# Recognition of endoribonuclease YbeY by a nanobody

The target is endoribonuclease YbeY from an Alphaproteobacteria bacterium.

Target sequence: MHIDITIEEGAWHAELPDIESLTQKILEKARQHPDISANLNGHANSEVSITLSGDEFVRNLNREYRGKNKPTNVLSFPLTEDGDFSTDIGLLSLGDIIMAYETVKQESQEQKKNFRDHYAHLLIHGFLHLLHYDHEENDEAENMERLEAEILGTLKISNPYEKTDETEAIM

Starting nanobody, numbered sequentially along the chain: QVQLVESGGGLVQVGGSLRLSCVVSGSIPRLGAMGWYRQAPGKRREMVADIFSDGITYYAGSVKGRFTISRDNAKKTSYLQMNNVKPEDTGVYYCRLLTEGAYWGQGTQVTVSS

Structure prediction before any mutation:
Amino acid sequence: MHIDITIEEGAWHAELPDIESLTQKILEKARQHPDISANLNGHANSEVSITLSGDEFVRNLNREYRGKNKPTNVLSFPLTEDGDFSTDIGLLSLGDIIMAYETVKQESQEQKKNFRDHYAHLLIHGFLHLLHYDHEENDEAENMERLEAEILGTLKISNPYEKTDETEAIM
Amino acid sequence: QVQLVESGGGLVQVGGSLRLSCVVSGSIPRLGAMGWYRQAPGKRREMVADIFSDGITYYAGSVKGRFTISRDNAKKTSYLQMNNVKPEDTGVYYCRLLTEGAYWGQGTQVTVSS
């Protein structure tokens, strides 16, 4: 899979000096997941574009794209339609993932998560949206969350959807 | 059935100028951000310039001061004025419209020759 990375906010590289190689590793692990590989119909030649940006750019995009004038952690812009993966076509461009440093940083701090792990989770989340996975319905959300947790497990990152407070309360 | 049609591509000499146009047709909920992206052979598609509905512009560092994006909302058209072009500007130029989704044109070739 070909992965194009643009860093428009320097805080990304300052926080994660290895962010380019990390991003490639995360997305290669995601692509290797059996469900993802099946979804892409075994397409070997995929490409994805990643833009590591900030809140201001993402807010403007979110307003123009979704009508919401507020930042968000990640936006995904698919170049394919659902089911477009069924043919043996050459290079398959999946689309763009745009991430906002300040929102991702604030979330990792508020949720007491390692920034690197939170980044990996959100990148996988955005990638699944390029493949038309969705969380609008309960069953879809559970499947998407399962895929995210399984991919993160191959990176030795804990399941972000597991509730520790529930475990402590039982004990 | 939103359609974006680029025009104005072609051959241009180093240091010369070229103007690209992108016309939006079809029914759209709103005329949102209009942008230009480019792709050279064997390279990724990259943002060149964006102009948002409120007139805010963004430029790639490699084109700042040389390229200017503008829009004519009445004609549903964006323009990319390319000045002082360099060999590195060679590629296929795509326009993009954001309006409850992302829509792309088919691209127009720009070739910078010495």

All structures and binding effects described here are computed predictions, not experimental measurements.

## The loops around target E64

The first mutant changes S to E at position 53, in the binder's CDR2, and is expected to reduce affinity. S53 hydrogen-bonds to target E64 through both backbone and side chain, whereas the mutant has no reliably predicted binding mode. Repulsion between the two glutamates is a plausible cause. The starting design remains the parent, the best design so far, on which the next mutant is built and against which it is judged.

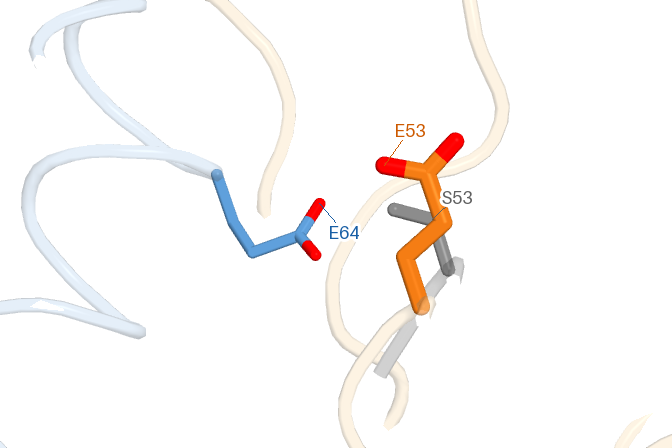
S to E at position 53 beside target E64, with the old side chain in gray, the new one in orange and target residues in blue. Only one of the repeated predictions is pictured each time, with dashes for its possible hydrogen bonds; the description keeps to bonds found in a majority of the models.

With L to R at position 98, in CDR3, the modelled interface deteriorates. The leucine rests against target E64 and F77, but the arginine mutant cannot be placed with confidence. Despite the nearby acid, this site appears to suit a compact hydrophobic group better than a long, charged one.

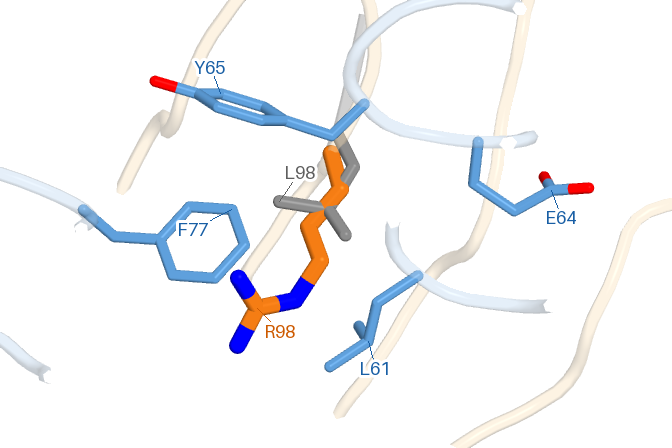
L to R at position 98, overlaid on the parent's pose, with target L61, E64, Y65 and F77.

A mutant combining G to H at position 32 (CDR1), D to S at position 54 (CDR2) and T to V at position 99 (CDR3) is inferior by the score. In the parent, D54 forms a salt bridge with target R63, while G32 and T99 only graze target E64. Losing the charge pair may matter, but the mutant's pose is uncertain and the three effects cannot be separated.

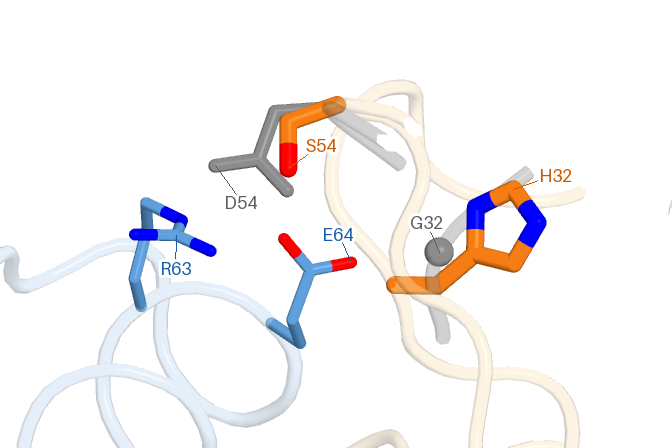
D to S at position 54 and G to H at position 32, overlaid on the parent's pose, with target R63 and E64.

## Along the target helix

Changing Y to F at position 58, in CDR2, is expected to enhance affinity greatly. The tyrosine lies against target F57 and hydrogen-bonds to N60; the phenylalanine gives up that bond and packs against target E56, F57 and N60. Removing the hydroxyl may let the ring settle more closely on the helix.

The pose also shifts. Binder M47 meets target E8, and binder D50 meets target F57 while approaching the like charge of E8. Some contacts disappear, including the hydrogen bond from binder R30 to the backbone of target R63. This mutant becomes the parent.

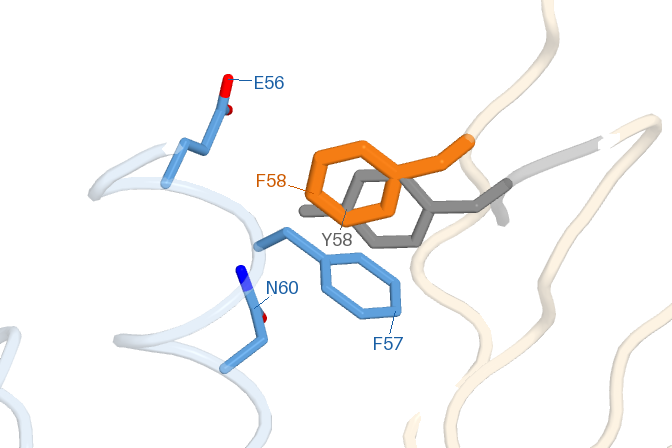
Y to F at position 58, with target E56, F57 and N60.

Replacing A with V at position 33, in CDR1, leaves predicted affinity essentially unchanged. The alanine backbone hydrogen-bonds to target E64 and Y65; valine packs against both but keeps only the bond to Y65. Binder L98 also loses target L61, and binder W104 its hydrogen bond to target D96. Gains and losses seem to cancel, and the parent is retained.

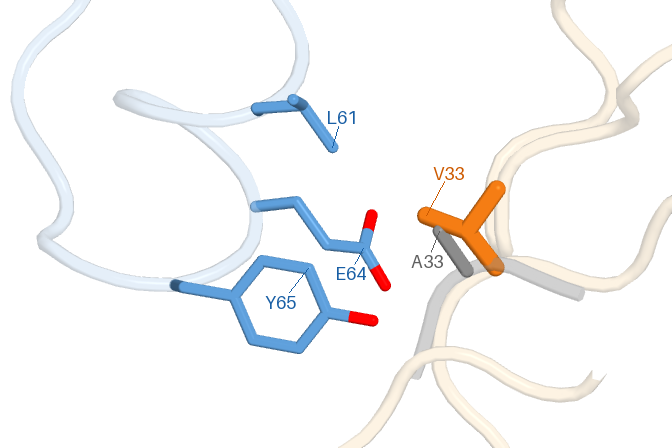
A to V at position 33, with target L61, E64 and Y65.

## The target strands and the adjoining helix

The next mutant carries S to T at position 53 and two CDR3 mutations, E to G at position 100 and A to L at position 102. The modelled interface improves. T53 keeps the hydrogen bond to target E64 and adds packing and a backbone bond. L102 reaches target F77 as well as D96, which alanine already touches, while position 100 makes little contact before or after. Added packing may outweigh the lost salt bridge between binder R96 and target D96, although no single mutation can be credited. All three are carried forward.

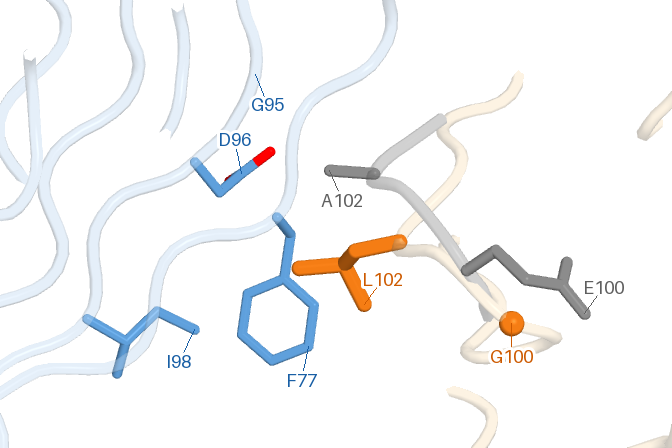
A to L at position 102 and E to G at position 100, with target F77, G95, D96 and I98.

Together, D to G at position 54, R to H at position 96 (CDR3) and L to D at position 102 are expected to reduce affinity sharply. No dependable pose emerges. Binder R96 is only marginally in contact in the parent, so likelier causes are the removal of the salt bridge to target R63 and the placing of an acid where leucine meets target F77 and D96.

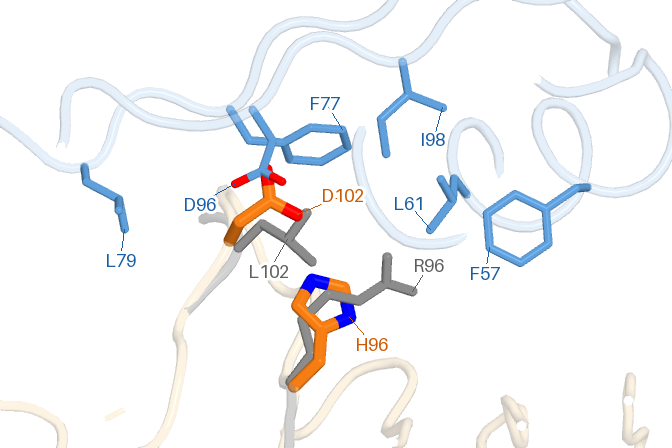
L to D at position 102 and R to H at position 96, overlaid on the parent's pose, with target F57, L61, F77, L79, D96 and I98.

The combination of F to E at position 52 and I to T at position 56, both in CDR2, with L to H at position 98 is far inferior by the score. In the parent, F52 lies across target F57, N60, L61 and E64, L98 touches target E64, Y65 and F77, and I56 merely brushes target N60. The mutant's placement is unresolved, plausibly because two well-packed hydrophobic groups become polar.

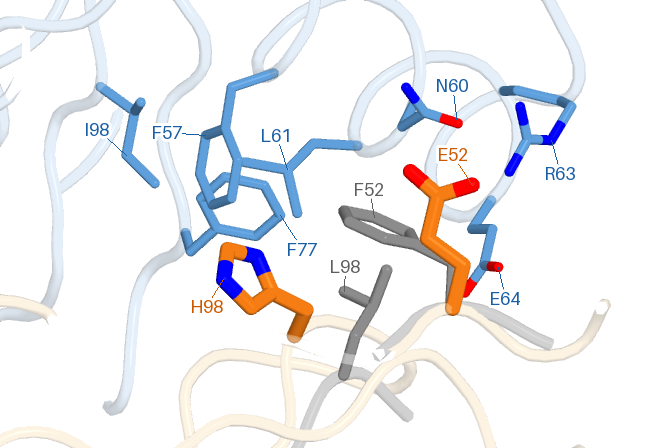
F to E at position 52 and L to H at position 98, overlaid on the parent's pose, with target F57, N60, L61, R63, E64, F77 and I98.

When A to V at position 33 is made in the current parent, the modelled interface deteriorates. The backbone hydrogen bond moves from target E64 to Y65, which also gains contacts with the valine side chain and binder R30 and L98. However, L98 loses target E64, L102 loses target F77, and framework R45 loses a backbone hydrogen bond to target T6. The effect of this valine evidently depends on the surrounding sequence.

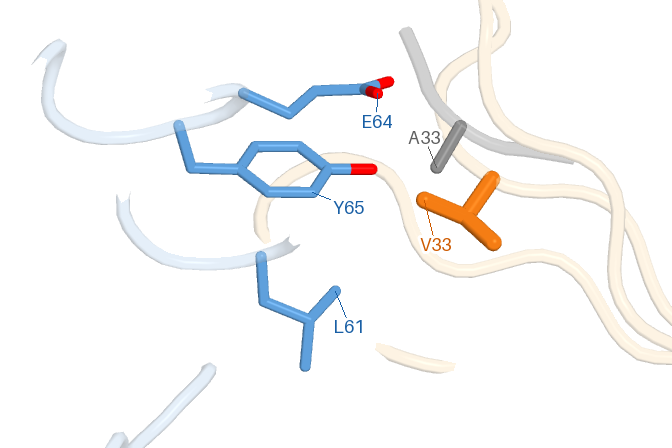
A to V at position 33, with target L61, E64 and Y65.

A mutant with F to Y at position 52, T to G at position 53 and L to Y at position 98 is expected to reduce affinity greatly. It has no trustworthy pose. Glycine removes a side chain that bonds to target E64, and the tyrosines bring hydroxyls and bulk to sites that are already packed; any of these could contribute.

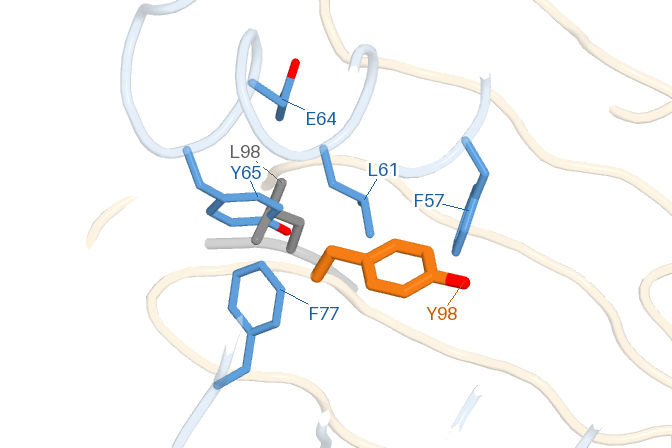
L to Y at position 98, with target F57, L61, E64, Y65 and F77.

On its own, L to K at position 102 is far inferior by the score. Lysine might seem a natural partner for target D96, yet it abandons the leucine's contacts with F77 and D96 and only skims target L79. The pose shifts, and despite some new packing, binder R45 and W104 lose hydrogen bonds to target T6 and D96, respectively. The site seems to prefer a nonpolar side chain.

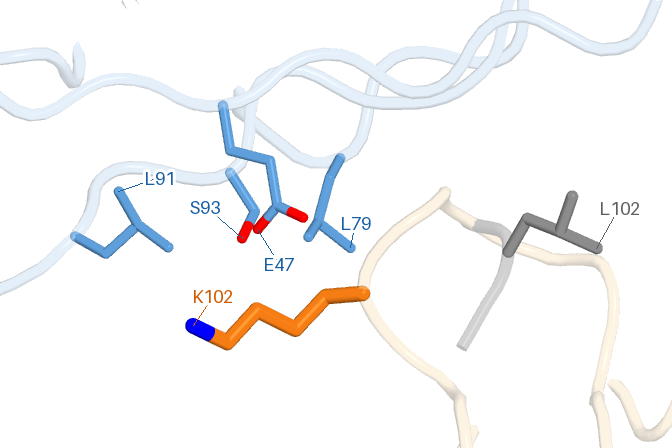
L to K at position 102, with the parent overlaid on the new pose and target E47, L79, L91 and S93 drawn.

## CDR2 at the middle of the helix

With F to Y at position 52 alone, the modelled interface deteriorates severely. The phenylalanine's packing on target F57, N60, L61 and E64 gives way to an uncertain pose. Only a hydroxyl is added, which suggests that the site offers it neither room nor a hydrogen-bond partner.

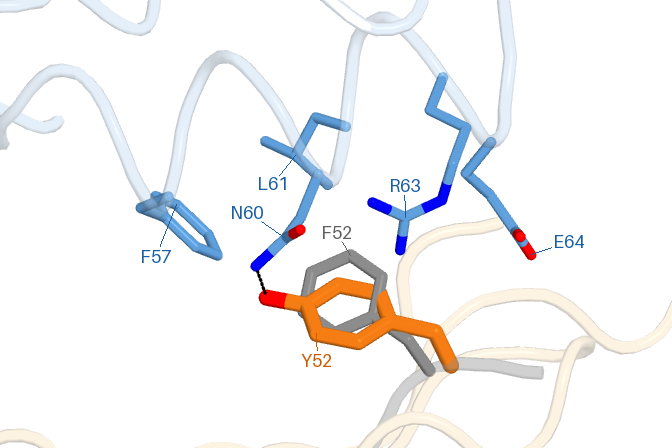
F to Y at position 52, with target F57, N60, L61, R63 and E64.

Changing F to R at position 52 is expected to reduce affinity greatly. Arginine could in principle pair with target E64, but no convincing complex is predicted. A flexible, charged chain probably cannot replace the ring against target F57 and L61.

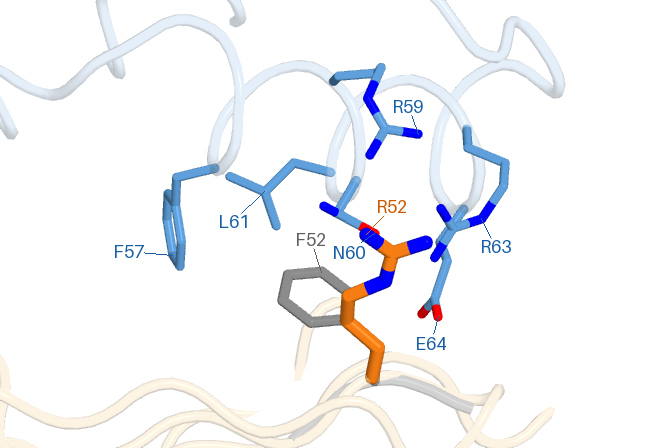
F to R at position 52, overlaid on the parent's pose, with target F57, R59, N60, L61, R63 and E64.

## The surface from target F57 to L79

A mutant joining A to V at position 33 with G to S at position 101 and L to A at position 102, both in CDR3, is superior by the score. V33 packs against target E64 and Y65, and its backbone bond moves to Y65. Where glycine hardly reaches target F77, S101 hydrogen-bonds to the backbone of target P78 and rests on L79. A102 retains contact with target F77 and D96.

Salt bridges also form from binder R30 to target E64 and from binder R96 to target D96. The serine's new contacts are an attractive explanation, but its effect is not isolated. The triple mutant becomes the parent.

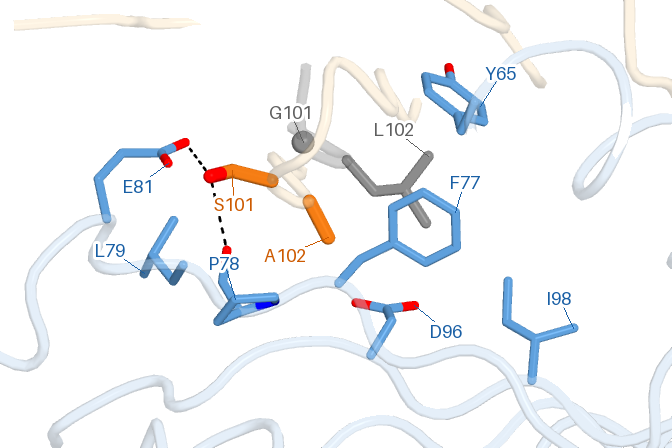
L to A at position 102 and G to S at position 101, with target Y65, F77, P78, L79, E81, D96 and I98.

After V to Y at position 33, I to Y at position 56 and L to F at position 98, the modelled interface deteriorates markedly. Each ring finds partners: Y33 meets target F57 and L61, Y56 hydrogen-bonds to target E56, and F98 adds target L61 and D96. Meanwhile, binder R30 loses its salt bridge, S101 its bond to target P78, and R45 its contact with target D4. The extra bulk may displace interactions worth more than those it creates.

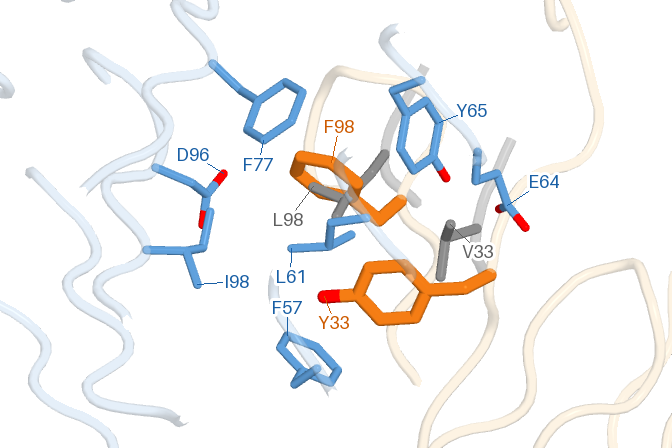
L to F at position 98 and V to Y at position 33, with target F57, L61, E64, Y65, F77, D96 and I98.

Combining F to L at position 52, F to Y at position 58 and L to F at position 98 is expected to reduce affinity steeply. All three parent residues lie against the target helix, and the mutant cannot be positioned reliably. The restored hydroxyl at position 58 is one suspect, given the earlier effect of removing it.

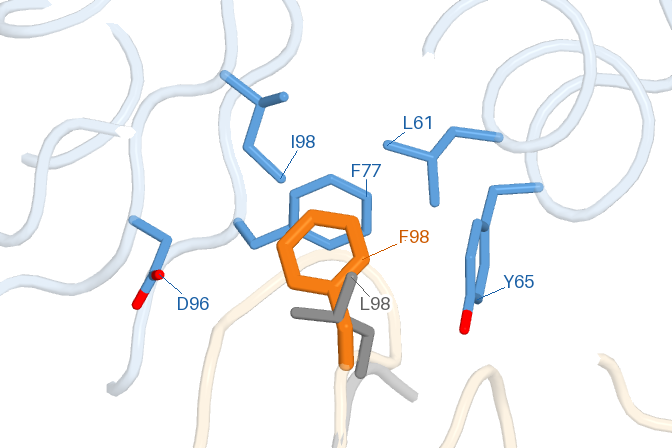
L to F at position 98, overlaid on the parent's pose, with target L61, Y65, F77, D96 and I98.

A mutant with F to H at position 58 and, in CDR3, T to F at position 99 and Y to W at position 103 is far inferior by the score. In the parent, F58 covers target E56, F57 and N60, T99 scarcely meets target Y65, and Y103 leans on target L79. A more polar ring on the helix or crowding in CDR3 could be responsible, but the pose is too uncertain to tell.

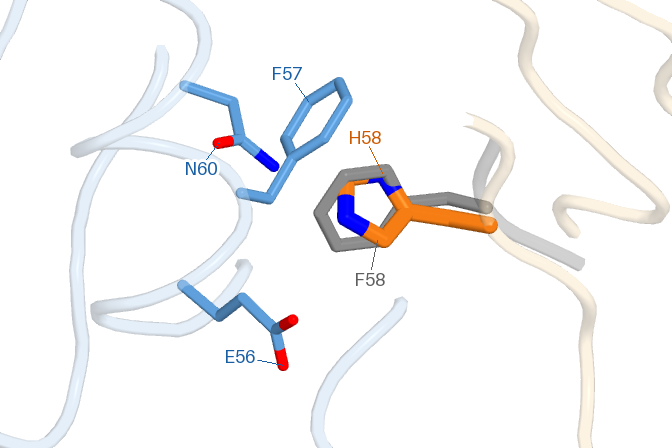
F to H at position 58, with target E56, F57 and N60.

## The interface as a whole

The best design carries A to V at position 33, S to T at position 53, Y to F at position 58, E to G at position 100 and G to S at position 101. It is far superior to the start by the score, and its interface is predicted with moderate confidence.

Final sequence: QVQLVESGGGLVQVGGSLRLSCVVSGSIPRLGVMGWYRQAPGKRREMVADIFTDGITFYAGSVKGRFTISRDNAKKTSYLQMNNVKPEDTGVYYCRLLTGSAYWGQGTQVTVSS

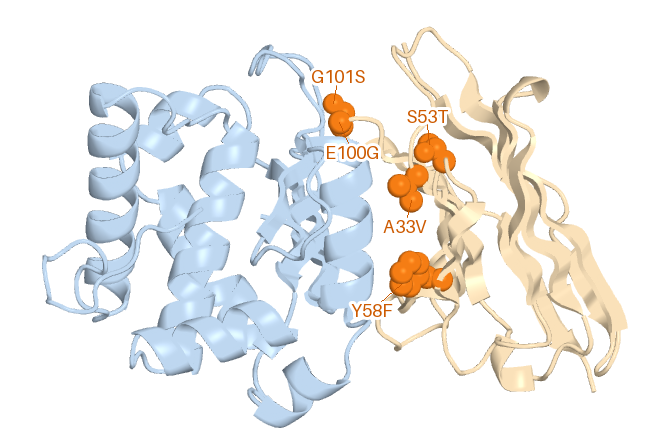
The final complex, with the target in pale blue, the binder in pale orange and side chains that differ from the start as orange spheres.

The predictions favor phenylalanine at binder positions 52 and 58, against the target helix around F57, and leucine at position 98, against target Y65 and F77. Single mutations support each choice. Around this hydrophobic core, they favor a small hydroxyl side chain at position 53 for target E64 and a nonpolar alanine or leucine at position 102. Aspartate at position 54, paired with target R63, and serine at position 101, bonded to target P78, are supported only by combined mutations, and the value of valine at position 33 depends on context.

The predictions disfavor tyrosine at positions 52 and 58 and charged side chains at positions 52, 53, 98 and 102, even where an opposite charge lies nearby. Aromatic residues at position 98 also fare poorly, although they are tested only alongside other mutations.